The target was the four helix bundle protein from Kuenenia stuttgartiensis.

Target sequence: MVRFRFQDMEIWQMAIEIADKLFDIADELDKKRLYRFSEQLRGAGMSMSNNIAEGSGSNSDKEFCQFLNIARRSTFENANILILLQRRSFIDQVTMDSLLEGLDHLCRKITNFQKSLK

Starting minibinder sequence: SPSFFQLFASWFDYVLDRFRANGGSLSEAEARRRFDEVMRRYDEAQPAFSEEDADEVVAGAIATLERLEGP

Predicted complex (target, then binder):
Amino acid sequence: MVRFRFQDMEIWQMAIEIADKLFDIADELDKKRLYRFSEQLRGAGMSMSNNIAEGSGSNSDKEFCQFLNIARRSTFENANILILLQRRSFIDQVTMDSLLEGLDHLCRKITNFQKSLK
Amino acid sequence: SPSFFQLFASWFDYVLDRFRANGGSLSEAEARRRFDEVMRRYDEAQPAFSEEDADEVVAGAIATLERLEGP
Repeated sequence: MVRFRFQDMEIWQMAIEIADKLFDIADELDKKRLYRFSEQLRGAGMSMSNNIAEGSGSNSDKEFCQFLNIARRSTFENANILILLQRRSFIDQVTMDSLLEGLDHLCRKITNFQKSLK
Repeated sequence: SPSFFQLFASWFDYVLDRFRANGGSLSEAEARRRFDEVMRRYDEAQPAFSEEDADEVVAGAIATLERLEGP
């Protein structure tokens, strides 16, 4: 059984857990035919874990940090979309606040992990 | 003290309100000036943002609004 090293990384696991919740929201948006929102949310949701995973295969810590910067910026993109969904009443404030807290925590963990690579 | 993402949310609320008030547009320069003001209030655990990273975060927010809130 093949297991990639990034699967043991806390930041990747956190990103996947958040993405699962974002995909559940995207599924509900699809049921309401809000495809523009759901497509943007799926893309932003995947970007965090994808960039962490791709960066872990990098040839250097500098390259890894560049991917981690992209993953970190994606936490803001997800936050933007969630705030907008709540302002349109497509999700409630409790759901948005919970996900923003998770994104904040992930953003801080990515930053701290980047520091450890120096 | 407010978290980074609480301050970020207040900034995005401002940007959204301005974007709508302007009929579906807002300059990156205006959004960036407010972003910088908000980030100065968040001194304790400041994210390690380069000028380029901040530009990209601001541009990304405007692009998201253009895609989802545009005319």

All structures and binding effects described here were predicted by computation, and none was measured in a laboratory.

## Variant 1

Ser3Asn + Glu69Gly was predicted to be strongly deleterious, and no reliable complex emerged. Binder Ser3 had only grazed target Asp104, whereas Glu69, in helix 3, had lain against target Leu84 and formed a salt bridge with Arg88. Glycine offers neither interaction and tends to destabilize helices, making it the likelier cause.

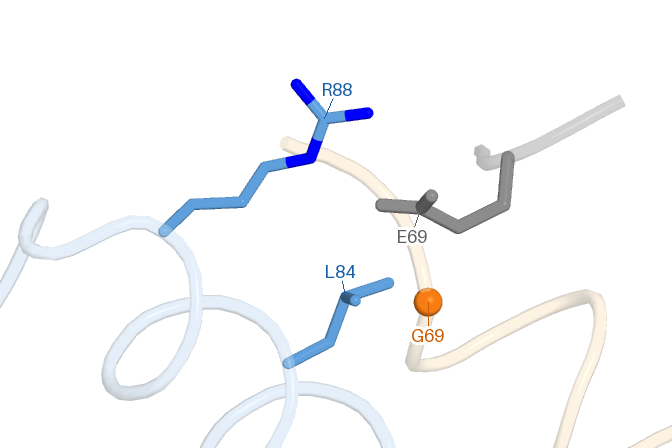
Glu69Gly overlaid on the earlier pose near target Leu84 and Arg88, with the old side chain gray, the new orange and target residues blue. Dashes in these pictures mark polar contacts in a single prediction; the text follows the consensus of the predictions, so the two can differ.

## Variant 2

Phe12His + Leu68Glu scored far below the running best, without a dependable binding geometry. Phe12, in binder helix 1, had rested on target Asn80 and Ile83, and Leu68 on target Arg36, Phe37, Gln40 and Leu84. Both substitutions put polar groups at packed positions, where shedding water was probably costly.

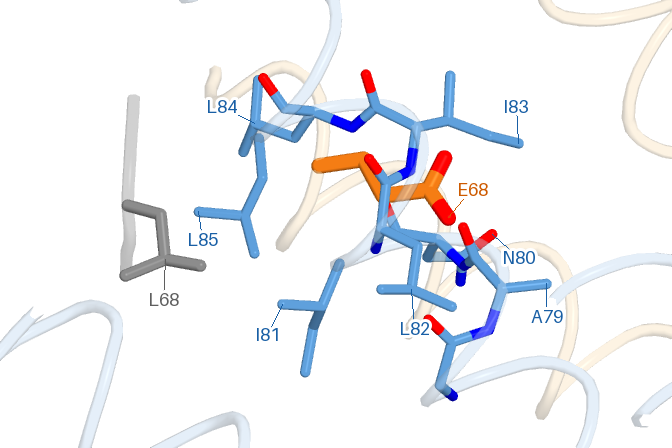
Leu68Glu overlaid on the earlier pose beside target Asn78 through Leu85.

## Variant 3

Leu16Val + Asp17Glu was predicted to be neutral and was not kept. In helix 1, valine preserved leucine's packing against target Leu84 and Arg87, while the longer Glu17 turned a glancing contact with Arg87 into a salt bridge. Binder Glu56 lost its bridge to target Arg73, so gains and losses may have cancelled.

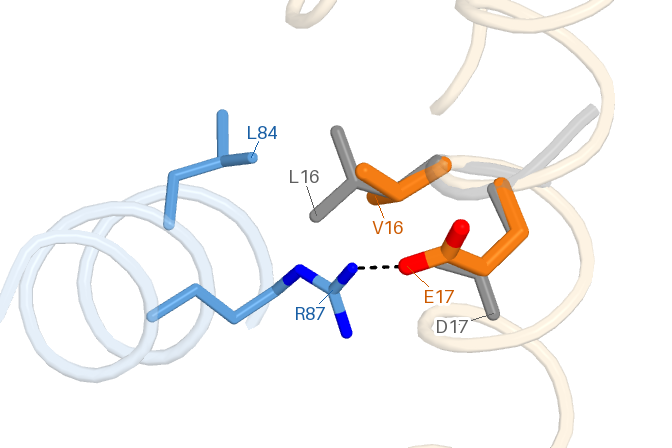
Leu16Val + Asp17Glu with target Leu84 and Arg87.

## Variant 4

Leu68Ile + Glu69Leu was a much poorer predicted binder, with no credible placement on the target. Isoleucine branches closer to the backbone and may have fitted less well around target Phe37 and Leu84. Leu69, meanwhile, could not pair with target Arg88 as glutamate had.

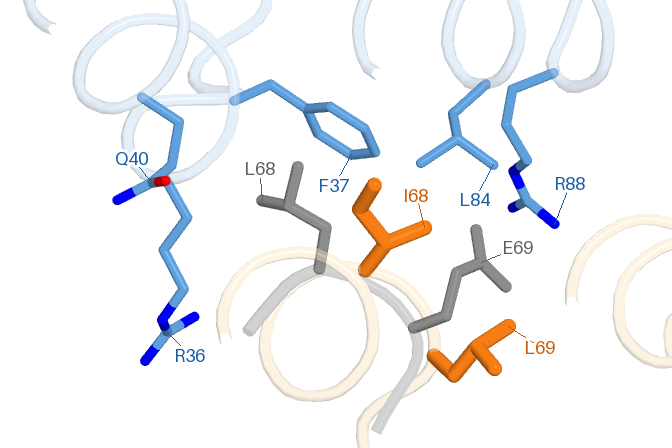
Leu68Ile + Glu69Leu overlaid on the earlier pose near target Arg36, Phe37, Gln40, Leu84 and Arg88.

## Variant 5

Val57Thr + Leu65Ala was expected to hurt binding. Thr57, in helix 3, still met target Phe76, but brought a hydroxyl to a nonpolar contact. Ala65 gave up leucine's light touch on target Leu84. Reduced hydrophobic surface at either position could have been responsible.

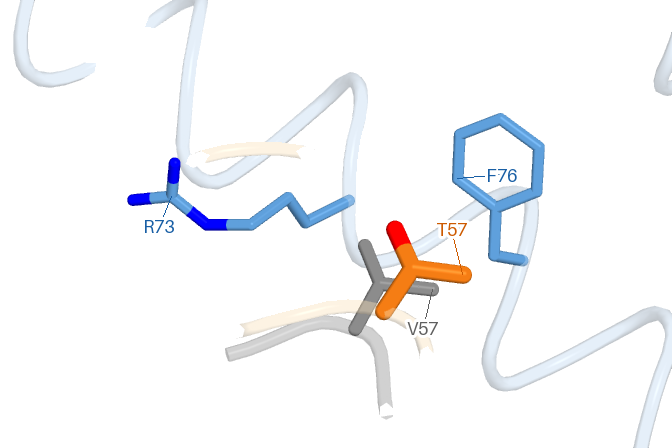
Val57Thr with target Arg73 and Phe76.

## Variant 6

Phe12Met + Thr64Ala scored below the running best. Methionine kept the packing on target Asn80 and Ile83 and added Leu84, while position 64 remained marginal. However, binder Arg67 lost its salt bridge to target Glu77, and binder Phe5 drew away from target Cys107. These more distant losses may have outweighed the gains.

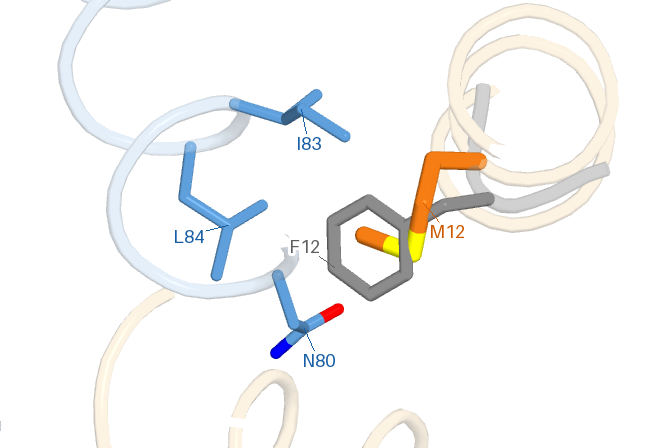
Phe12Met with target Asn80, Ile83 and Leu84.

## Variant 7

Phe12Asn + Asp17Ser was a poorer predicted binder. Asn12 still reached target Asn80 and Ile83, although a small amide offers far less nonpolar surface than a phenyl ring. Ser17 lost aspartate's faint contact with target Arg87, and the binder's salt bridges to target Arg73 (from Glu56) and Glu77 (from Arg67) also disappeared.

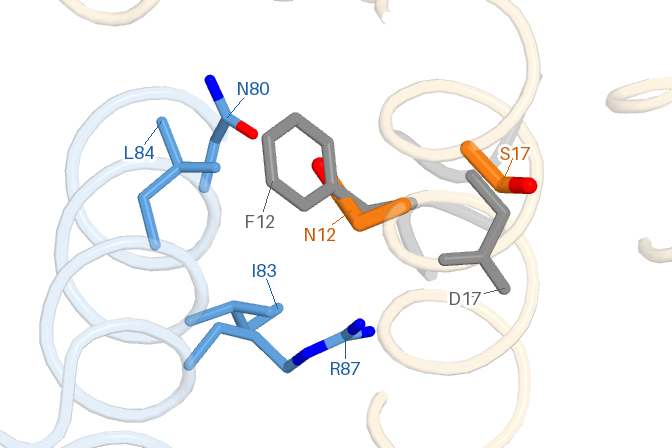
Phe12Asn + Asp17Ser with target Asn80, Ile83, Leu84 and Arg87.

## Variant 8

Phe49Gln + Glu56Tyr was predicted to be highly deleterious and left the binding mode uncertain. Binder loop residue Phe49 had leaned on target Phe76, and Glu56 had paired with target Arg73. Removing an aromatic contact and a complementary charge together may have undermined this patch.

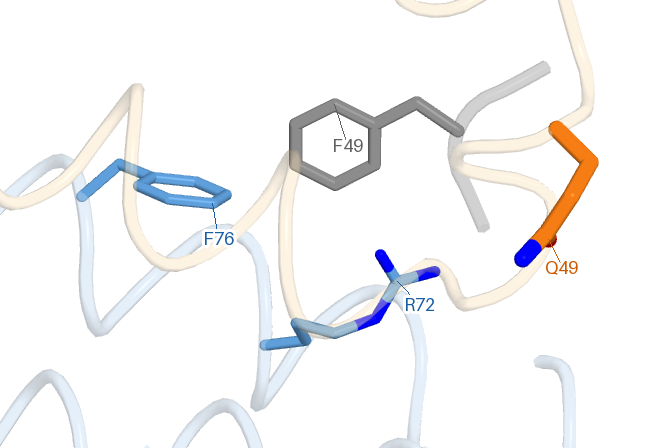
Phe49Gln overlaid on the earlier pose near target Arg72 and Phe76.

## Variant 9

Phe8Leu + Ser50Leu + Pro71Arg scored above the starting design and became the running best. Leu50, in the loop before helix 3, packed against target Arg72 and Thr111, where serine had made no lasting contact. Leu8 only brushed target Phe76 and Ala79, which phenylalanine had covered along with Asn80, and position 71 stayed off the interface. Binder Asp53 gained contact with Phe76, and the Gln46 hydrogen bond to target Arg108 appeared, involving the backbone, though Glu56 lost its salt bridge. The new loop packing was a plausible, but not isolated, source of the gain.

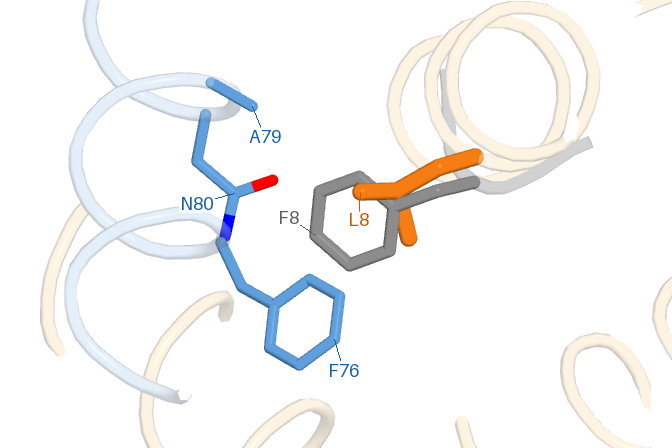
Phe8Leu with target Phe76, Ala79 and Asn80.

## Variant 10

Phe4Leu + Glu44Arg left predicted binding about the same and was set aside. Leucine took over the contact with target Phe76, suggesting that binder position 4 did not require a ring. Arg44 lost glutamate's fleeting contact with target Arg108, and the Gln46 hydrogen bond lapsed without evident cost.

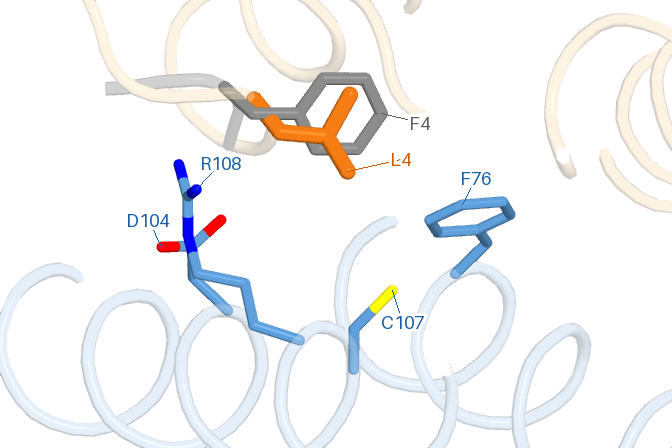
Phe4Leu with target Phe76, Asp104, Cys107 and Arg108.

## Variant 11

Pro47Gly + Ala61Gly was predicted to be beneficial and was carried forward. Loop residue Pro47 had skimmed target Arg108, Thr111 and Lys115, whereas Gly47 made a backbone hydrogen bond to Thr111, perhaps helped by its flexibility. The Gln46 bond to Arg108 was lost. Position 61 remained barely in contact with target Asn80, but binder Thr64 now packed there, possibly because glycine let helix 3 approach more closely.

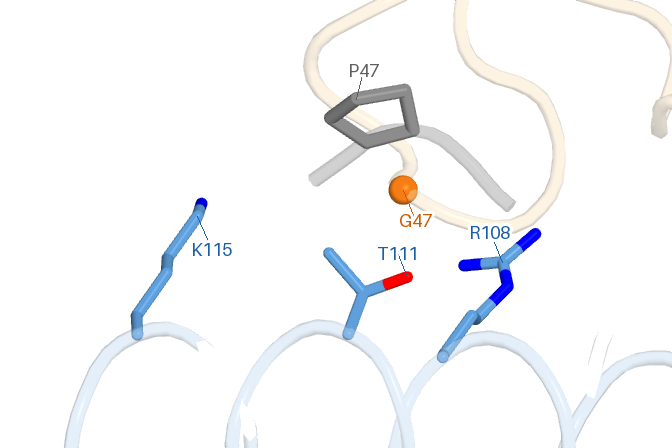
Pro47Gly with target Arg108, Thr111 and Lys115.

## Variant 12

Phe12Met + Glu56Lys fell far below the running best in predicted binding. Met12 again added target Leu84 to its contacts. Lys56 lay against target Arg73 as glutamate had, but now placed like charges together, and binder Gly47 lost its hydrogen bond. Repulsion probably contributed, although methionine had also appeared in an earlier unfavorable pair.

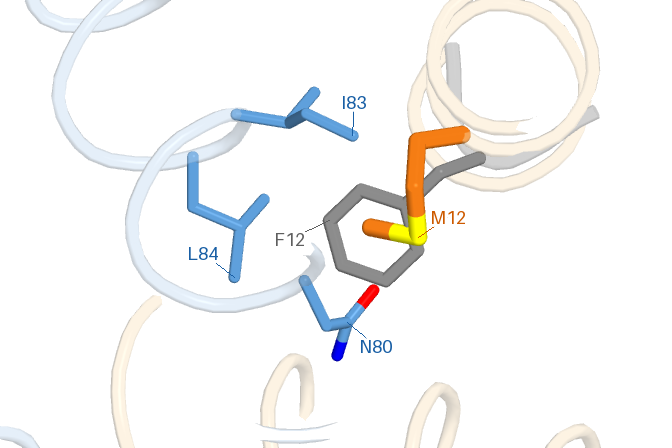
Phe12Met with target Asn80, Ile83 and Leu84.

## Variant 13

Glu52Asp + Leu65Asn was expected to hurt considerably, and no trustworthy pose was found. Binder Glu52 had only grazed target Asn69, Arg72 and Arg73, and Leu65 had scarcely reached Leu84, so the contacts did not explain the result. Both new residues are weaker helix formers and may have unsettled helix 3.

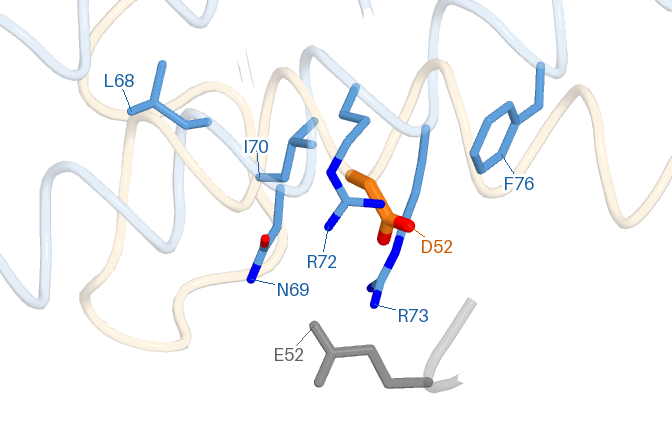
Glu52Asp overlaid on the earlier pose near target Asn69, Arg72, Arg73 and Phe76.

## Variant 14

Asp13Glu + Arg67Leu was a far poorer predicted binder, with an unresolved binding mode. Glu13 retained the charge that had paired with target Arg87. Binder Arg67 had hydrogen-bonded to target Arg36 through the backbone, hydrogen-bonded to Gln40 and bridged to Glu77. Leucine cannot supply the side-chain part of this network and was the more probable liability.

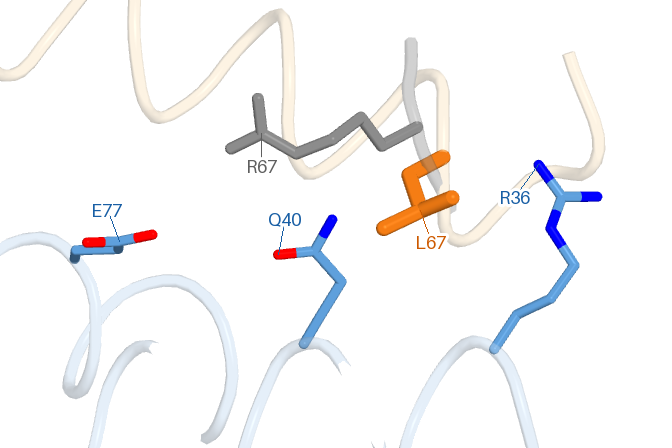
Arg67Leu with target Arg36, Gln40 and Glu77.

## Variant 15

Phe5Ile + Gly60Ser scored well below the running best, a large predicted loss. In helix 1, Phe5 had spanned target Thr75, Phe76, Ala79, Leu100, Leu103, Asp104 and Cys107. Isoleucine no longer reached Thr75, Leu103 or Cys107, apparently underfilling the site. Ser60 brushed target Glu77 instead of Asn80, and binder Thr64 left Asn80, so crowding by serine may also have mattered.

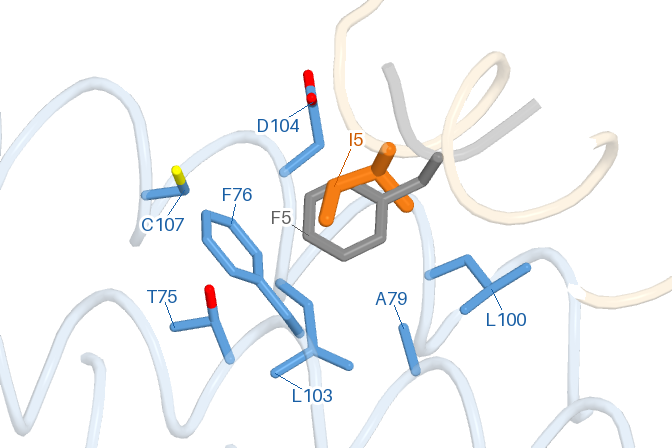
Phe5Ile with target Thr75, Phe76, Ala79, Leu100, Leu103, Asp104 and Cys107.

## Variant 16

Phe4Met + Phe12Glu + Asp53Asn was predicted to be severely deleterious and gave no convincing complex. Met4 was a conservative replacement beside target Phe76. Glu12, however, put a charge where a ring had covered target Ile83, and Asn53 removed the charge that had bridged target Arg72 and Arg73. Either could have been decisive.

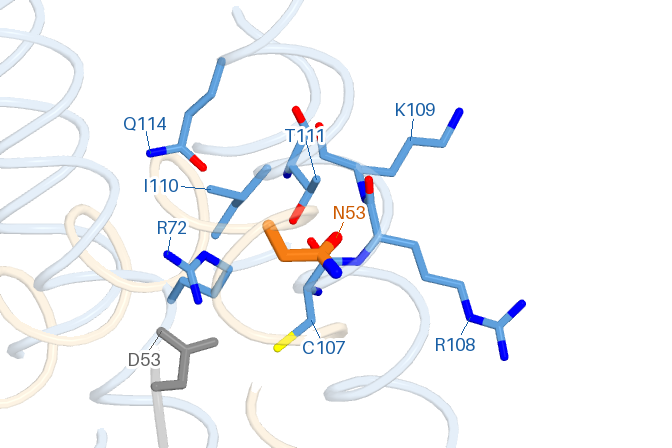
Asp53Asn overlaid on the earlier pose near target Arg72, Cys107, Arg108 and Thr111.

## Variant 17

Asp13Leu + Leu26Val was a better predicted binder and was retained. Binder Asp13 had formed a salt bridge with target Arg87, whereas leucine packed against both Arg87 and Ile83, and binder Leu16 withdrew from the arginine. Loop position 26 had no steady target contact before or after. Extending the nonpolar face of helix 1 thus seemed worth more than the ion pair, though Val26 could have acted indirectly.

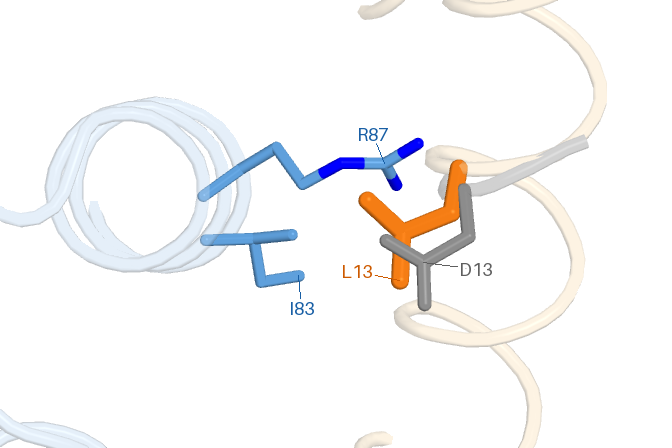
Asp13Leu with target Ile83 and Arg87.

## What the predictions favored

The best design overall combined Phe8Leu + Asp13Leu + Leu26Val + Pro47Gly + Ser50Leu + Ala61Gly + Pro71Arg. It scored far above the starting design and had a confidently modelled interface.

Final sequence: SPSFFQLLASWFLYVLDRFRANGGSVSEAEARRRFDEVMRRYDEAQGAFLEEDADEVVAGGIATLERLEGR

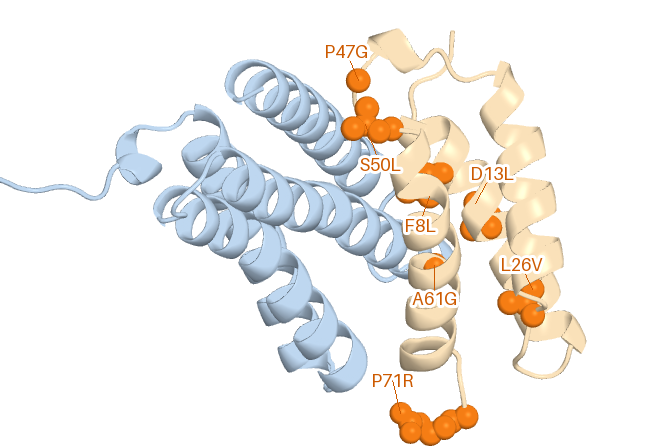
The final complex, with the target pale blue, the binder pale orange and side chains that differ from the start as orange spheres.

Because substitutions came in groups, preferences at single positions remained inferences. The predictions favored a nonpolar face on binder helix 1: a large ring at position 5 between target Phe76 and Cys107, phenylalanine at 12 over Asn80 and Ile83, and leucine at 13 against Ile83 and Arg87. Leucine was tolerated at positions 4 and 8. In the loop, glycine at 47 and leucine at 50 suited target Thr111 and Arg72.

Helix 3 called for mixed chemistry. The favored pattern placed Val57 on target Phe76, Leu68 between Phe37 and Leu84, and Arg67 beside Gln40 and Glu77, with acidic residues at 53, 56 and 69 facing target Arg72, Arg73 and Arg88. The predictions argued against polar replacements at packed hydrophobic positions, a smaller residue at 5, a positive charge beside target Arg73, and removal of the Arg67 network.